# Interface edits in a minibinder for a pentatricopeptide repeat protein

The target was a pentatricopeptide repeat-containing protein from Triticinae.

Target sequence: MDGLCKKGRANEALKQWDVMEGHGLEPTDFTFSILLNCLCHASRIAYAIHLLEWSASSKCHAGAVAYNTVMSRLCEMGRWKRVLKLLTDMIKRGVTPNTRAFNIVIRALCSGGKLSIARGVVRNPGVSANVVTYNTLIHYWFHYCRDLHEVWRLISDMAAEKIAPDEVTCTTIVHGLCRDGKYDTATRNY

Starting minibinder: MTREERKRRIERILRRLGRRARRSGSPDLIELVQFLVNLYKAIKDEDDEALEDFSEILDGFLD

This is the structural model for those sequences.
């Protein structure tokens, strides 16, 4: 099944799934997640969502790995509404989301062009942000907005929250400055 | 449907989810509901399209 995913052969992966089901084999959460990843890679995301919904009424209990797999692909596509819908389905099914799930939603908002909303979520009380959260915001603000003033505000917010920048933070800033044609600034700050 | 009607609907759903989360005693579920509340606060006066989409998502949750 893994080898079929690398070639984008979603139909062959589904055939292997049908063979397993026909023999009464119950897939693990990892096996299920591999099938879902293969479907996502082949851009068959609607069918992957259908399988997640099917698993709720079956012996195959989708866990956080399966949900995060589909949510991450939706995130790469900028589909924040579908990511949020899957997050609420996780709750409904009793699958506990974690910090990764929250950061996937932030990333999906960013890639869907909703940067102001993503920042607003982080600034409101009661939600724990970490360095990954801020690195995501900085990356997308450079990529989509090219707004250095907002990037410096985000770094200031990190400092106010006592979240230390890491190597990814620094690399993200340098890469953004170089891409925007601010090479002299990036060289001096690095 | 008006913007204010949509806001009131979302707020009712979030209050219901908040009560469910508190009864469960799960810190993770409580934090998740707070995340949804923060998302609503960020949307409600800034992006009418996002507000409509958020309302539809939450309606589906209660079904």
């Amino acid at each position: 099944m893994d080898g079929l995913c690398k070639k984008g052969r979603a139909n062959e992966a589904l055939k292997q799934w049908d063979v397993m089901e026909g023999h009464g084999l119950e897939p693990t959460d990892f096996t299920f997640s591999i099938l879902l990843n293969c479907l996502c890679h082949a851009s068959r995301i609607a069918y992957a969502i259908h399988l997640l919904e099917w698993s709720a009424s079956s012996k195959c209990h989708a866990g956080a790995v399966a949900y995060n797999t589909v949510m991450s692909r939706l995130c790469e596509m900028g589909r924040w509404k579908r990511v949020l819908k899957l997050l609420t389905d996780m709750i409904k099914r009793g699958v506990t989301p974690n910090t990764r799930a929250f950061n996937i939603v932030i990333r999906a908002l960013c890639s869907g062009g909703k940067l102001s909303i993503a920042r607003g979520v982080v600034r409101n009380p009661g939600v724990s942000a970490n360095v990954v959260t801020y690195n995501t915001l900085i990356h997308y603000w450079f990529h989509y907005c090219r707004d250095l003033h907002e990037v410096w505000r985000l770094i200031s917010d990190m400092a106010a929250e006592k979240i230390a920048p890491d190597e990814v933070t620094c690399t993200t800033i340098v890469h953004g400055l170089c891409r925007d044609g601010k090479y002299d600034t990036a060289t001096r700050n690095y | 449907m008006t913007r204010e009607e949509r806001k009131r609907r979302i707020e009712r759903i979030l209050r219901r989810l908040g009560r469910r989360a508190r009864r469960s005693g799960s810190p993770d579920l409580i934090e998740l509901v707070q995340f949804l509340v923060n998302l609503y606060k960020a949307i409600k006066d800034e992006d009418d399209e996002a507000l409509e989409d958020f309302s539809e998502i939450l309606d589906g949750f209660l079904d």

All structures and binding effects here were computed rather than measured, and they may be mistaken.

Step 1. A42D in helix 2 and A50L in helix 3 lowered predicted affinity relative to the starting design, which served as the template. Binder A42 had rested against target I117 and G120, while A50 only grazed target W80 and I117. The variant could not be placed reliably. A carboxylate may have been ill suited to the close, nonpolar site at 42, although the leucine could also have contributed.

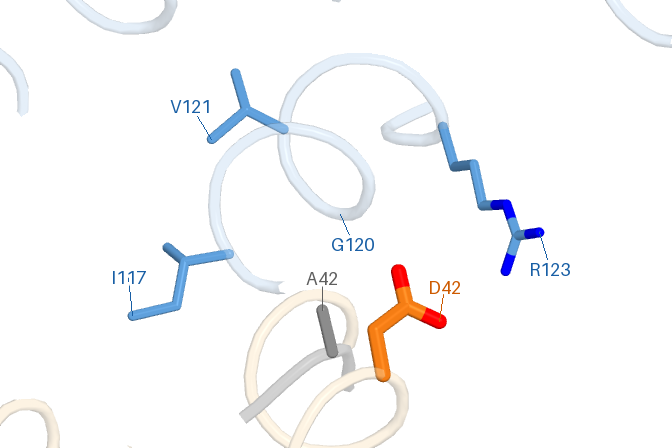
A42D near target I117, G120 and V121, with the old side chain in gray, the new one in orange and target residues in blue. These views use one predicted model apiece and draw its polar contacts as dashes; the text goes by what most predictions agree on, which may be fewer bonds.

Step 2. The pairing of D47N, in a loop, with F61Y, in helix 3, was predicted to be harmful. Binder D47 had formed a salt bridge with target K114, and F61 had lain against target I91 and K92. No dependable pose emerged. Asparagine lacks the charge that the bridge requires, a plausible cost that could not be separated from the effect of the tyrosine.

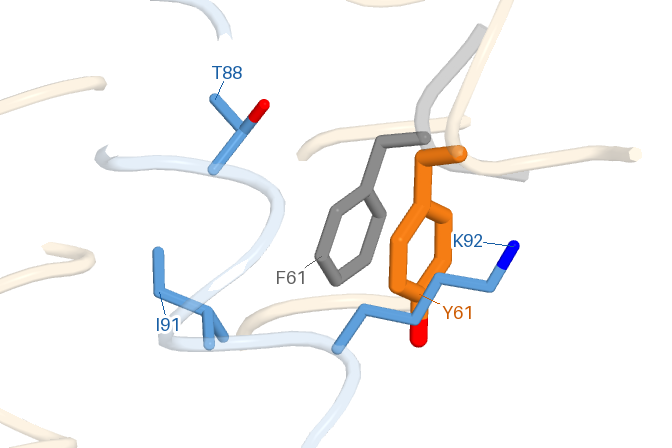
F61Y beside target T88, I91 and K92.

Step 3. With N38V and I43P, both in helix 2, the design was less likely to bind, by the model. Binder N38 had touched target V121, N124 and V127 and hydrogen-bonded to the backbone of N124 and P125, while I43 had met target I117. The variant's position was uncertain. Valine cannot make those side-chain hydrogen bonds, and proline may have distorted the helix itself.

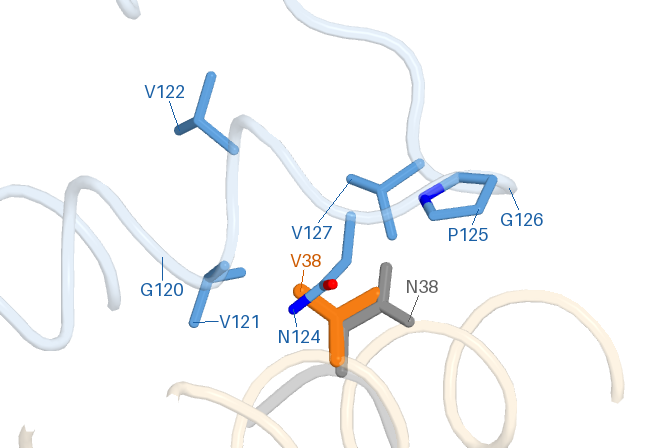
N38V, laid onto the earlier design's pose, near target V121, N124, P125 and V127.

Step 4. L32R and A42R, in helix 2, were together predicted to be damaging. Binder L32 had occupied a hydrophobic patch formed by target L87, I91, P97 and F102, and A42 had faced target I117 and G120. The model found no convincing arrangement for the complex. Both edits brought a long, charged side chain to a nonpolar surface, so either could have been responsible.

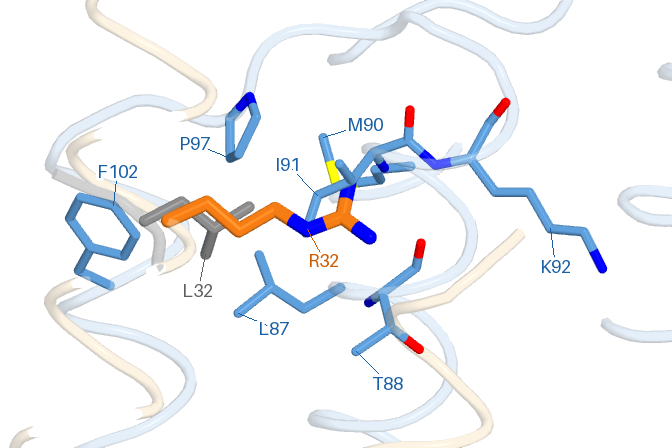
L32R, laid onto the earlier design's pose, among target L87, I91, P97 and F102.

Step 5. D28S, in helix 2, was predicted to be harmless, with no clear gain. Binder D28 had touched T96 in a target loop, and serine kept that contact while adding neighboring P97. A negative charge therefore seemed dispensable here. The starting design remained the template.

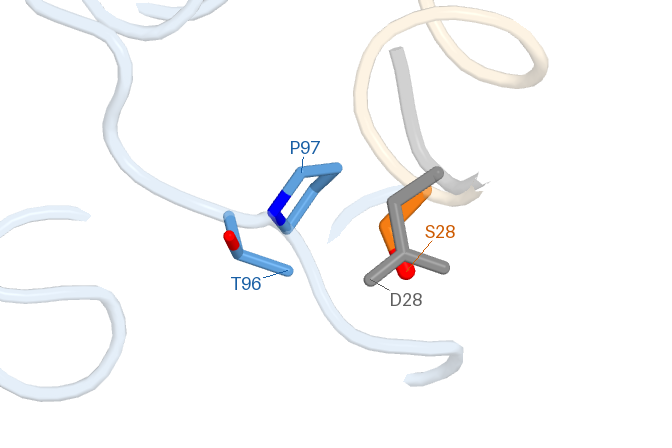
D28S next to target T96 and P97.

Step 6. Predicted affinity was lower after F35Y in helix 2 and D53N in helix 3. Binder F35 had nestled among target F102, V105, I106, V121 and V127, and D53 had formed a salt bridge with target K81. The variant had no reliable pose. Placing a hydroxyl in a hydrophobic pocket and neutralizing a charge pair were both plausible causes.

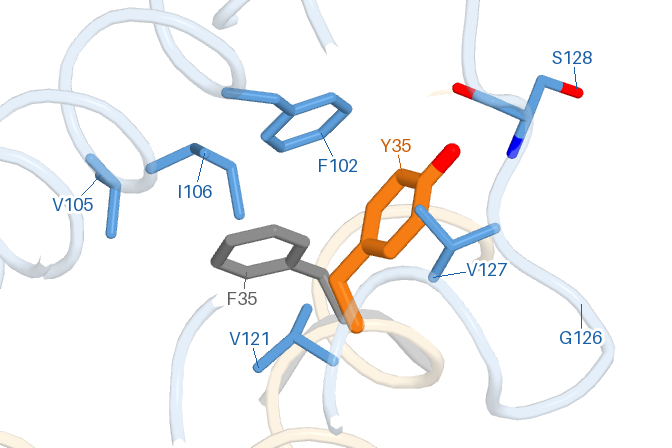
F35Y, laid onto the earlier design's pose, among target F102, V105, I106, V121 and V127.

Step 7. D28E and L32F, both in helix 2, were predicted to be strongly advantageous, and the variant became the template. Binder E28 kept the contact with target T96. F32 retained target L87 and I91 but exchanged P97 and F102 for T88. Elsewhere, binder Q34 gained a hydrogen bond to the backbone of target P125, D53 reached target W80, and E56 formed a salt bridge with target K81. The aromatic ring may have seated the binder better, but neither edit was tested alone.

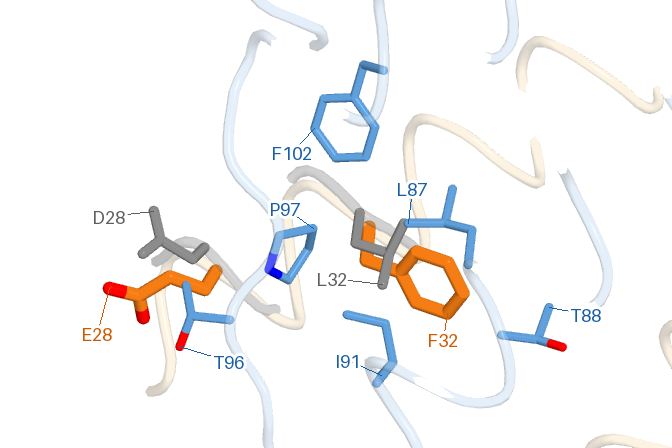
L32F and D28E with target L87, T88, I91, T96, P97 and F102.

Step 8. E28Y, in helix 2, made the design far less likely to bind, by the model. Binder E28 had lain against target T96, whereas the tyrosine variant could not be positioned with confidence. Since aspartate, serine and glutamate had all been accommodated, a bulky ring was perhaps too large for this site beside the target loop.

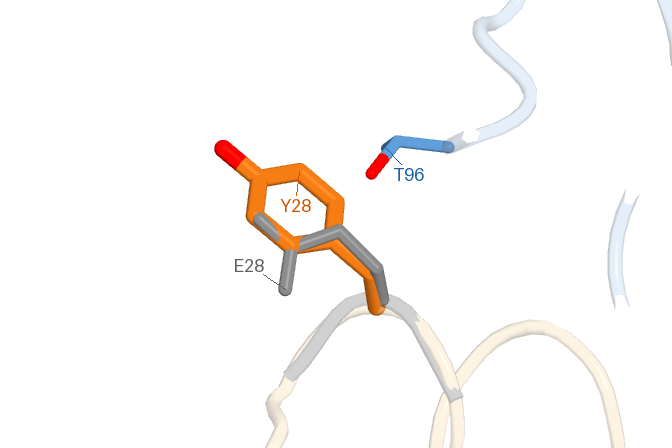
E28Y, laid onto the earlier design's pose, beside target T96.

Step 9. L39V and A42V in helix 2, combined with A50L in helix 3, gave much lower predicted affinity. In the template, binder L39 contacted target L84 and V121, A42 contacted I117 and G120, and A50 contacted W80. No trustworthy pose was obtained. All three replacements were nonpolar, which pointed to shape: valine may have fallen short at 39, and the larger residues may have crowded the alanine sites. Two β-branched valines could also have weakened the helix.

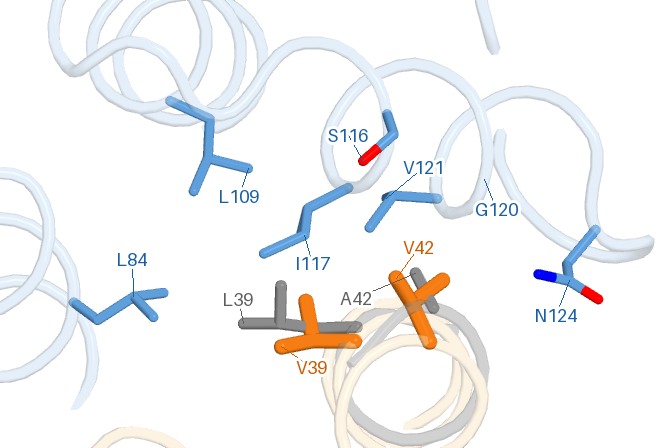
A42V and L39V facing target L84, I117, G120 and V121.

Step 10. I57V, in helix 3, was predicted to be helpful and was carried into the template. Binder I57 had touched target K81 and L84, while valine touched L84 and K85. Binder E56 added a close contact with target K81, and Q34 lost its hydrogen bond to the backbone of target P125. Removing a methyl group may have let helix 3 settle more comfortably, though the contacts did not clearly explain the gain.

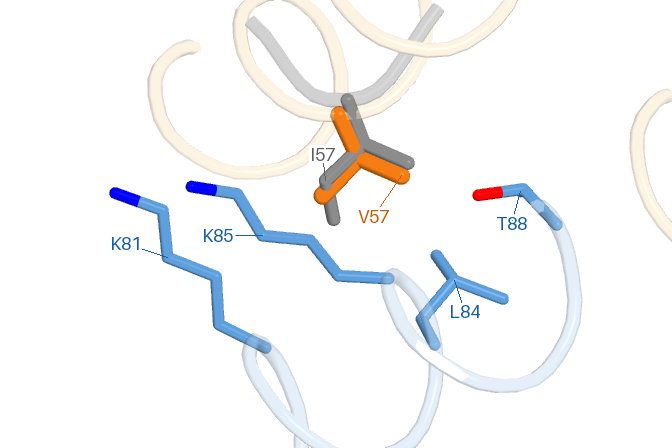
I57V near target K81, L84 and K85.

Step 11. I43L in helix 2 and D47N in the loop were predicted to be highly damaging. Leucine preserved the contact of binder position 43 with target I117. Binder D47 had touched I117 and formed a salt bridge with target K114, but asparagine made no lasting contact. Binder E49 also lost its bridge to K114, and A50 parted from target W80. The losses suggested that the charge at 47 helped anchor this region, although I43L may have played a part.

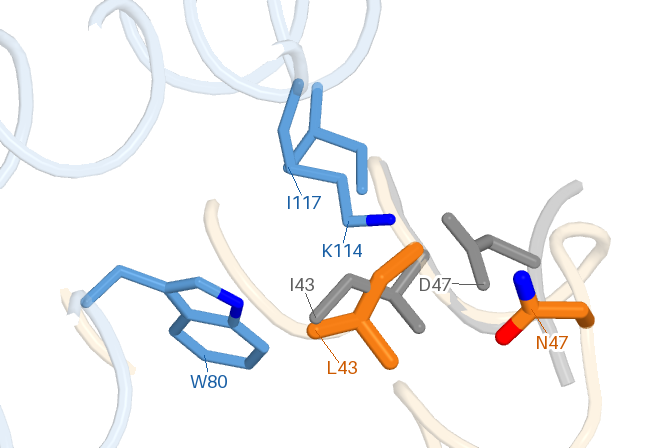
I43L and D47N with target W80, K114 and I117.

Step 12. Predicted affinity fell sharply with F35I in helix 2 and D53Q in helix 3. Binder F35 had sat among target F102, V105, V121 and V127, while D53 had touched target W80 and paired with K81. The model could not settle on a binding position. Isoleucine may have filled the pocket poorly, and glutamine could not supply the charge. As in step 6, the two positions changed together, leaving their separate roles unresolved.

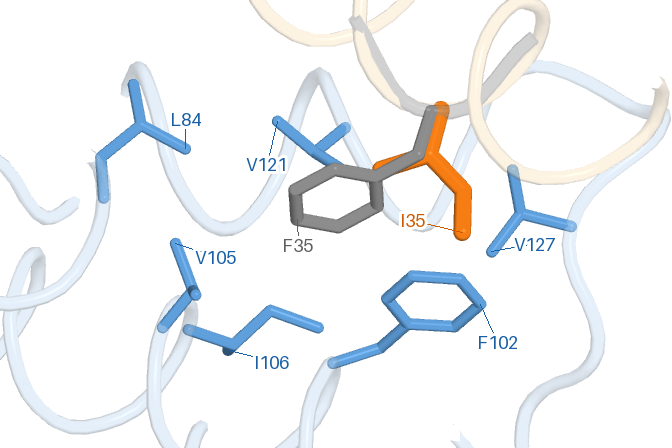
F35I, laid onto the earlier design's pose, among target F102, V105, V121 and V127.

Step 13. The design carrying N38A in helix 2 and D47G in the loop was much less likely to bind, by the model. Binder A38 still touched target V121 and N124, but lacked the asparagine's V127 contact and its hydrogen bonds to the target backbone. G47 held neither K114 nor I117 of the target. Binder E46 picked up I117, while Q34 left target G126 and A50 left W80. Losing the K114 salt bridge was again a plausible cause, and glycine may also have loosened the loop.

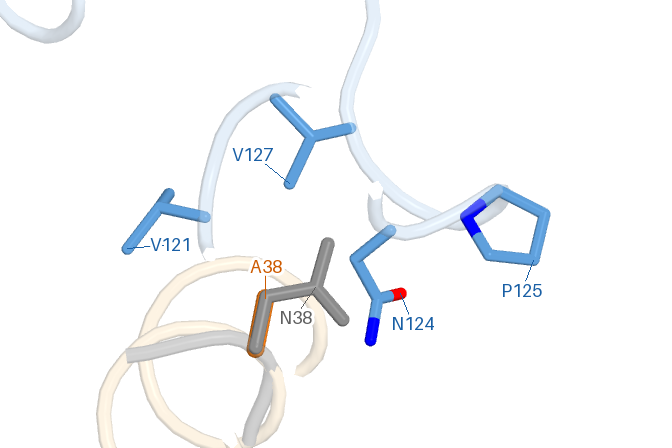
N38A beside target V121, N124, P125 and V127.

Step 14. E31L in helix 2, together with F61W in helix 3, was predicted to be harmful. Binder E31 had touched target F102 and hydrogen-bonded to the side chain and backbone of S128, whereas leucine merely brushed target G126. W61 kept the phenylalanine's contacts with target T88, I91 and K92. Binder N38 lost its contact with target V121 and its hydrogen bond to the N124 backbone. The losses lay along helix 2, which suggested, without isolating it, a cost from E31L.

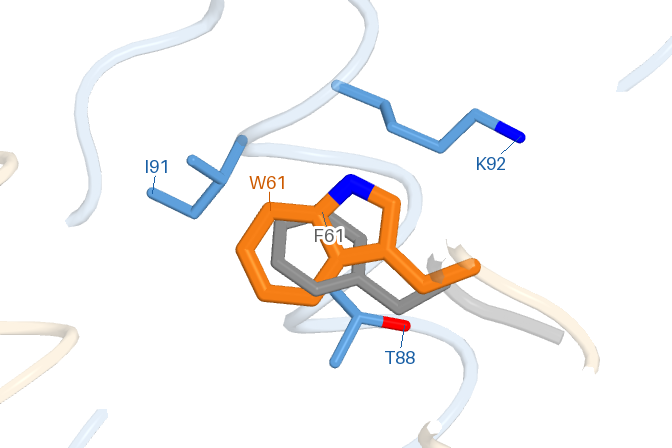
F61W against target T88, I91 and K92.

Step 15. L39I and K41E in helix 2, with F61Y in helix 3, lowered predicted affinity greatly. Binder I39 kept target V121 but lost L84, and E41 gave up the lysine's faint contact with target N124. Y61 touched and hydrogen-bonded to target T88 but left I91 and K92. The binder shifted: F35 and N38 made new interactions with target N124, while E28, E31 and F32 lost T96, F102 and L87, respectively. As in step 9, a β-branched residue at 39 may have fitted poorly, though the charge reversal at 41 could also have mattered.

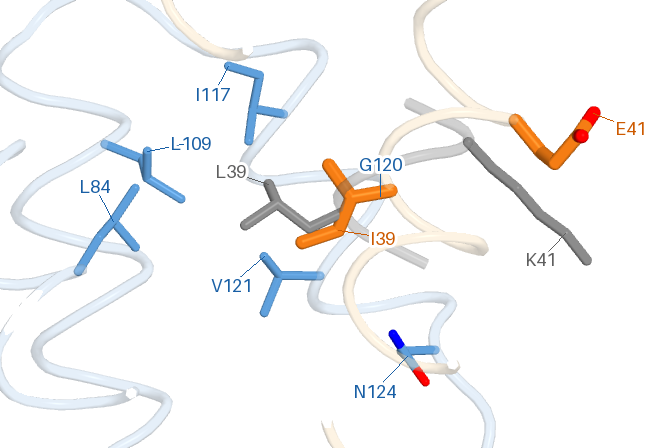
L39I and K41E near target L84, V121 and N124.

Step 16. Predicted affinity was higher with N38A and I43M in helix 2 and F61Y in helix 3, and all three edits were kept. Binder A38 touched target V121 and N124, giving up V127 and the backbone hydrogen bonds. M43 retained target I117 and also reached W80, Y61 kept target T88, I91 and K92, and D47 added close contact with target K114. Methionine's flexible reach may have helped, but no edit was isolated. N38A and F61Y were evidently acceptable in this combination, which made their partner edits the likelier causes of the losses in steps 2, 13 and 15.

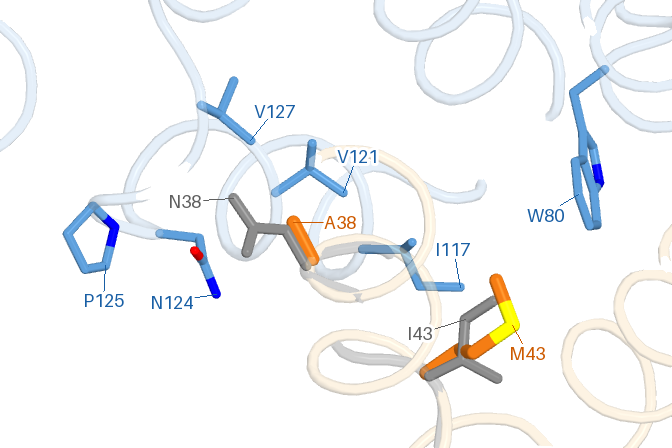
N38A and I43M with target W80, I117, V121 and N124.

The step 16 design was the best overall, with a confidently modelled interface and much higher predicted affinity than the start. It carried D28E, L32F, N38A, I43M, I57V and F61Y.

Final minibinder: MTREERKRRIERILRRLGRRARRSGSPELIEFVQFLVALYKAMKDEDDEALEDFSEVLDGYLD

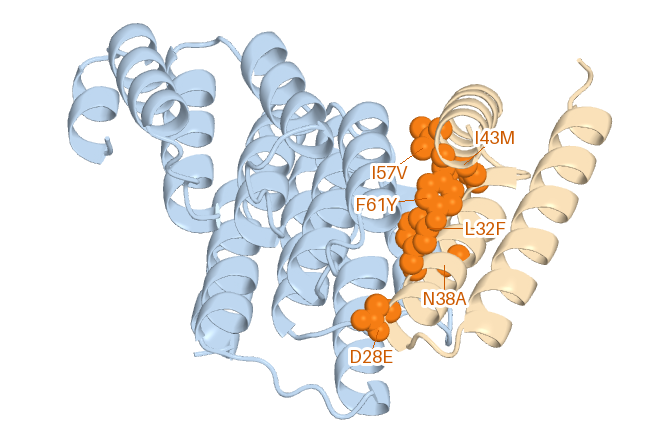
The whole final complex, with the target in pale blue, the binder in pale orange and the side chains that differ from the start as orange spheres.

For this target, the predictions favored a hydrophobic face on binder helix 2. F32 lay against target L87, T88 and I91, F35 occupied the pocket around F102, V105, I106 and V121, L39 spanned L84 and V121, and M43 reached W80 and I117. On helix 3, they favored the compact V57 beside target L84 and an aromatic residue at 61 near I91, with alanine retained at both 42 and 50.

Acidic binder residues met the target's lysines, D47 and E49 pairing with K114, and D53 and E56 with K81. Glutamate was favored at 31 and suited 28, while the hydrogen bonds of N38 could be spared.

The predictions disfavored tyrosine at 28 and, on evidence from combined edits only, removing the charge at 31, 47 or 53, enlarging A42 or A50, replacing F35, or introducing arginine at 32, a β-branched residue at 39 or proline at 43.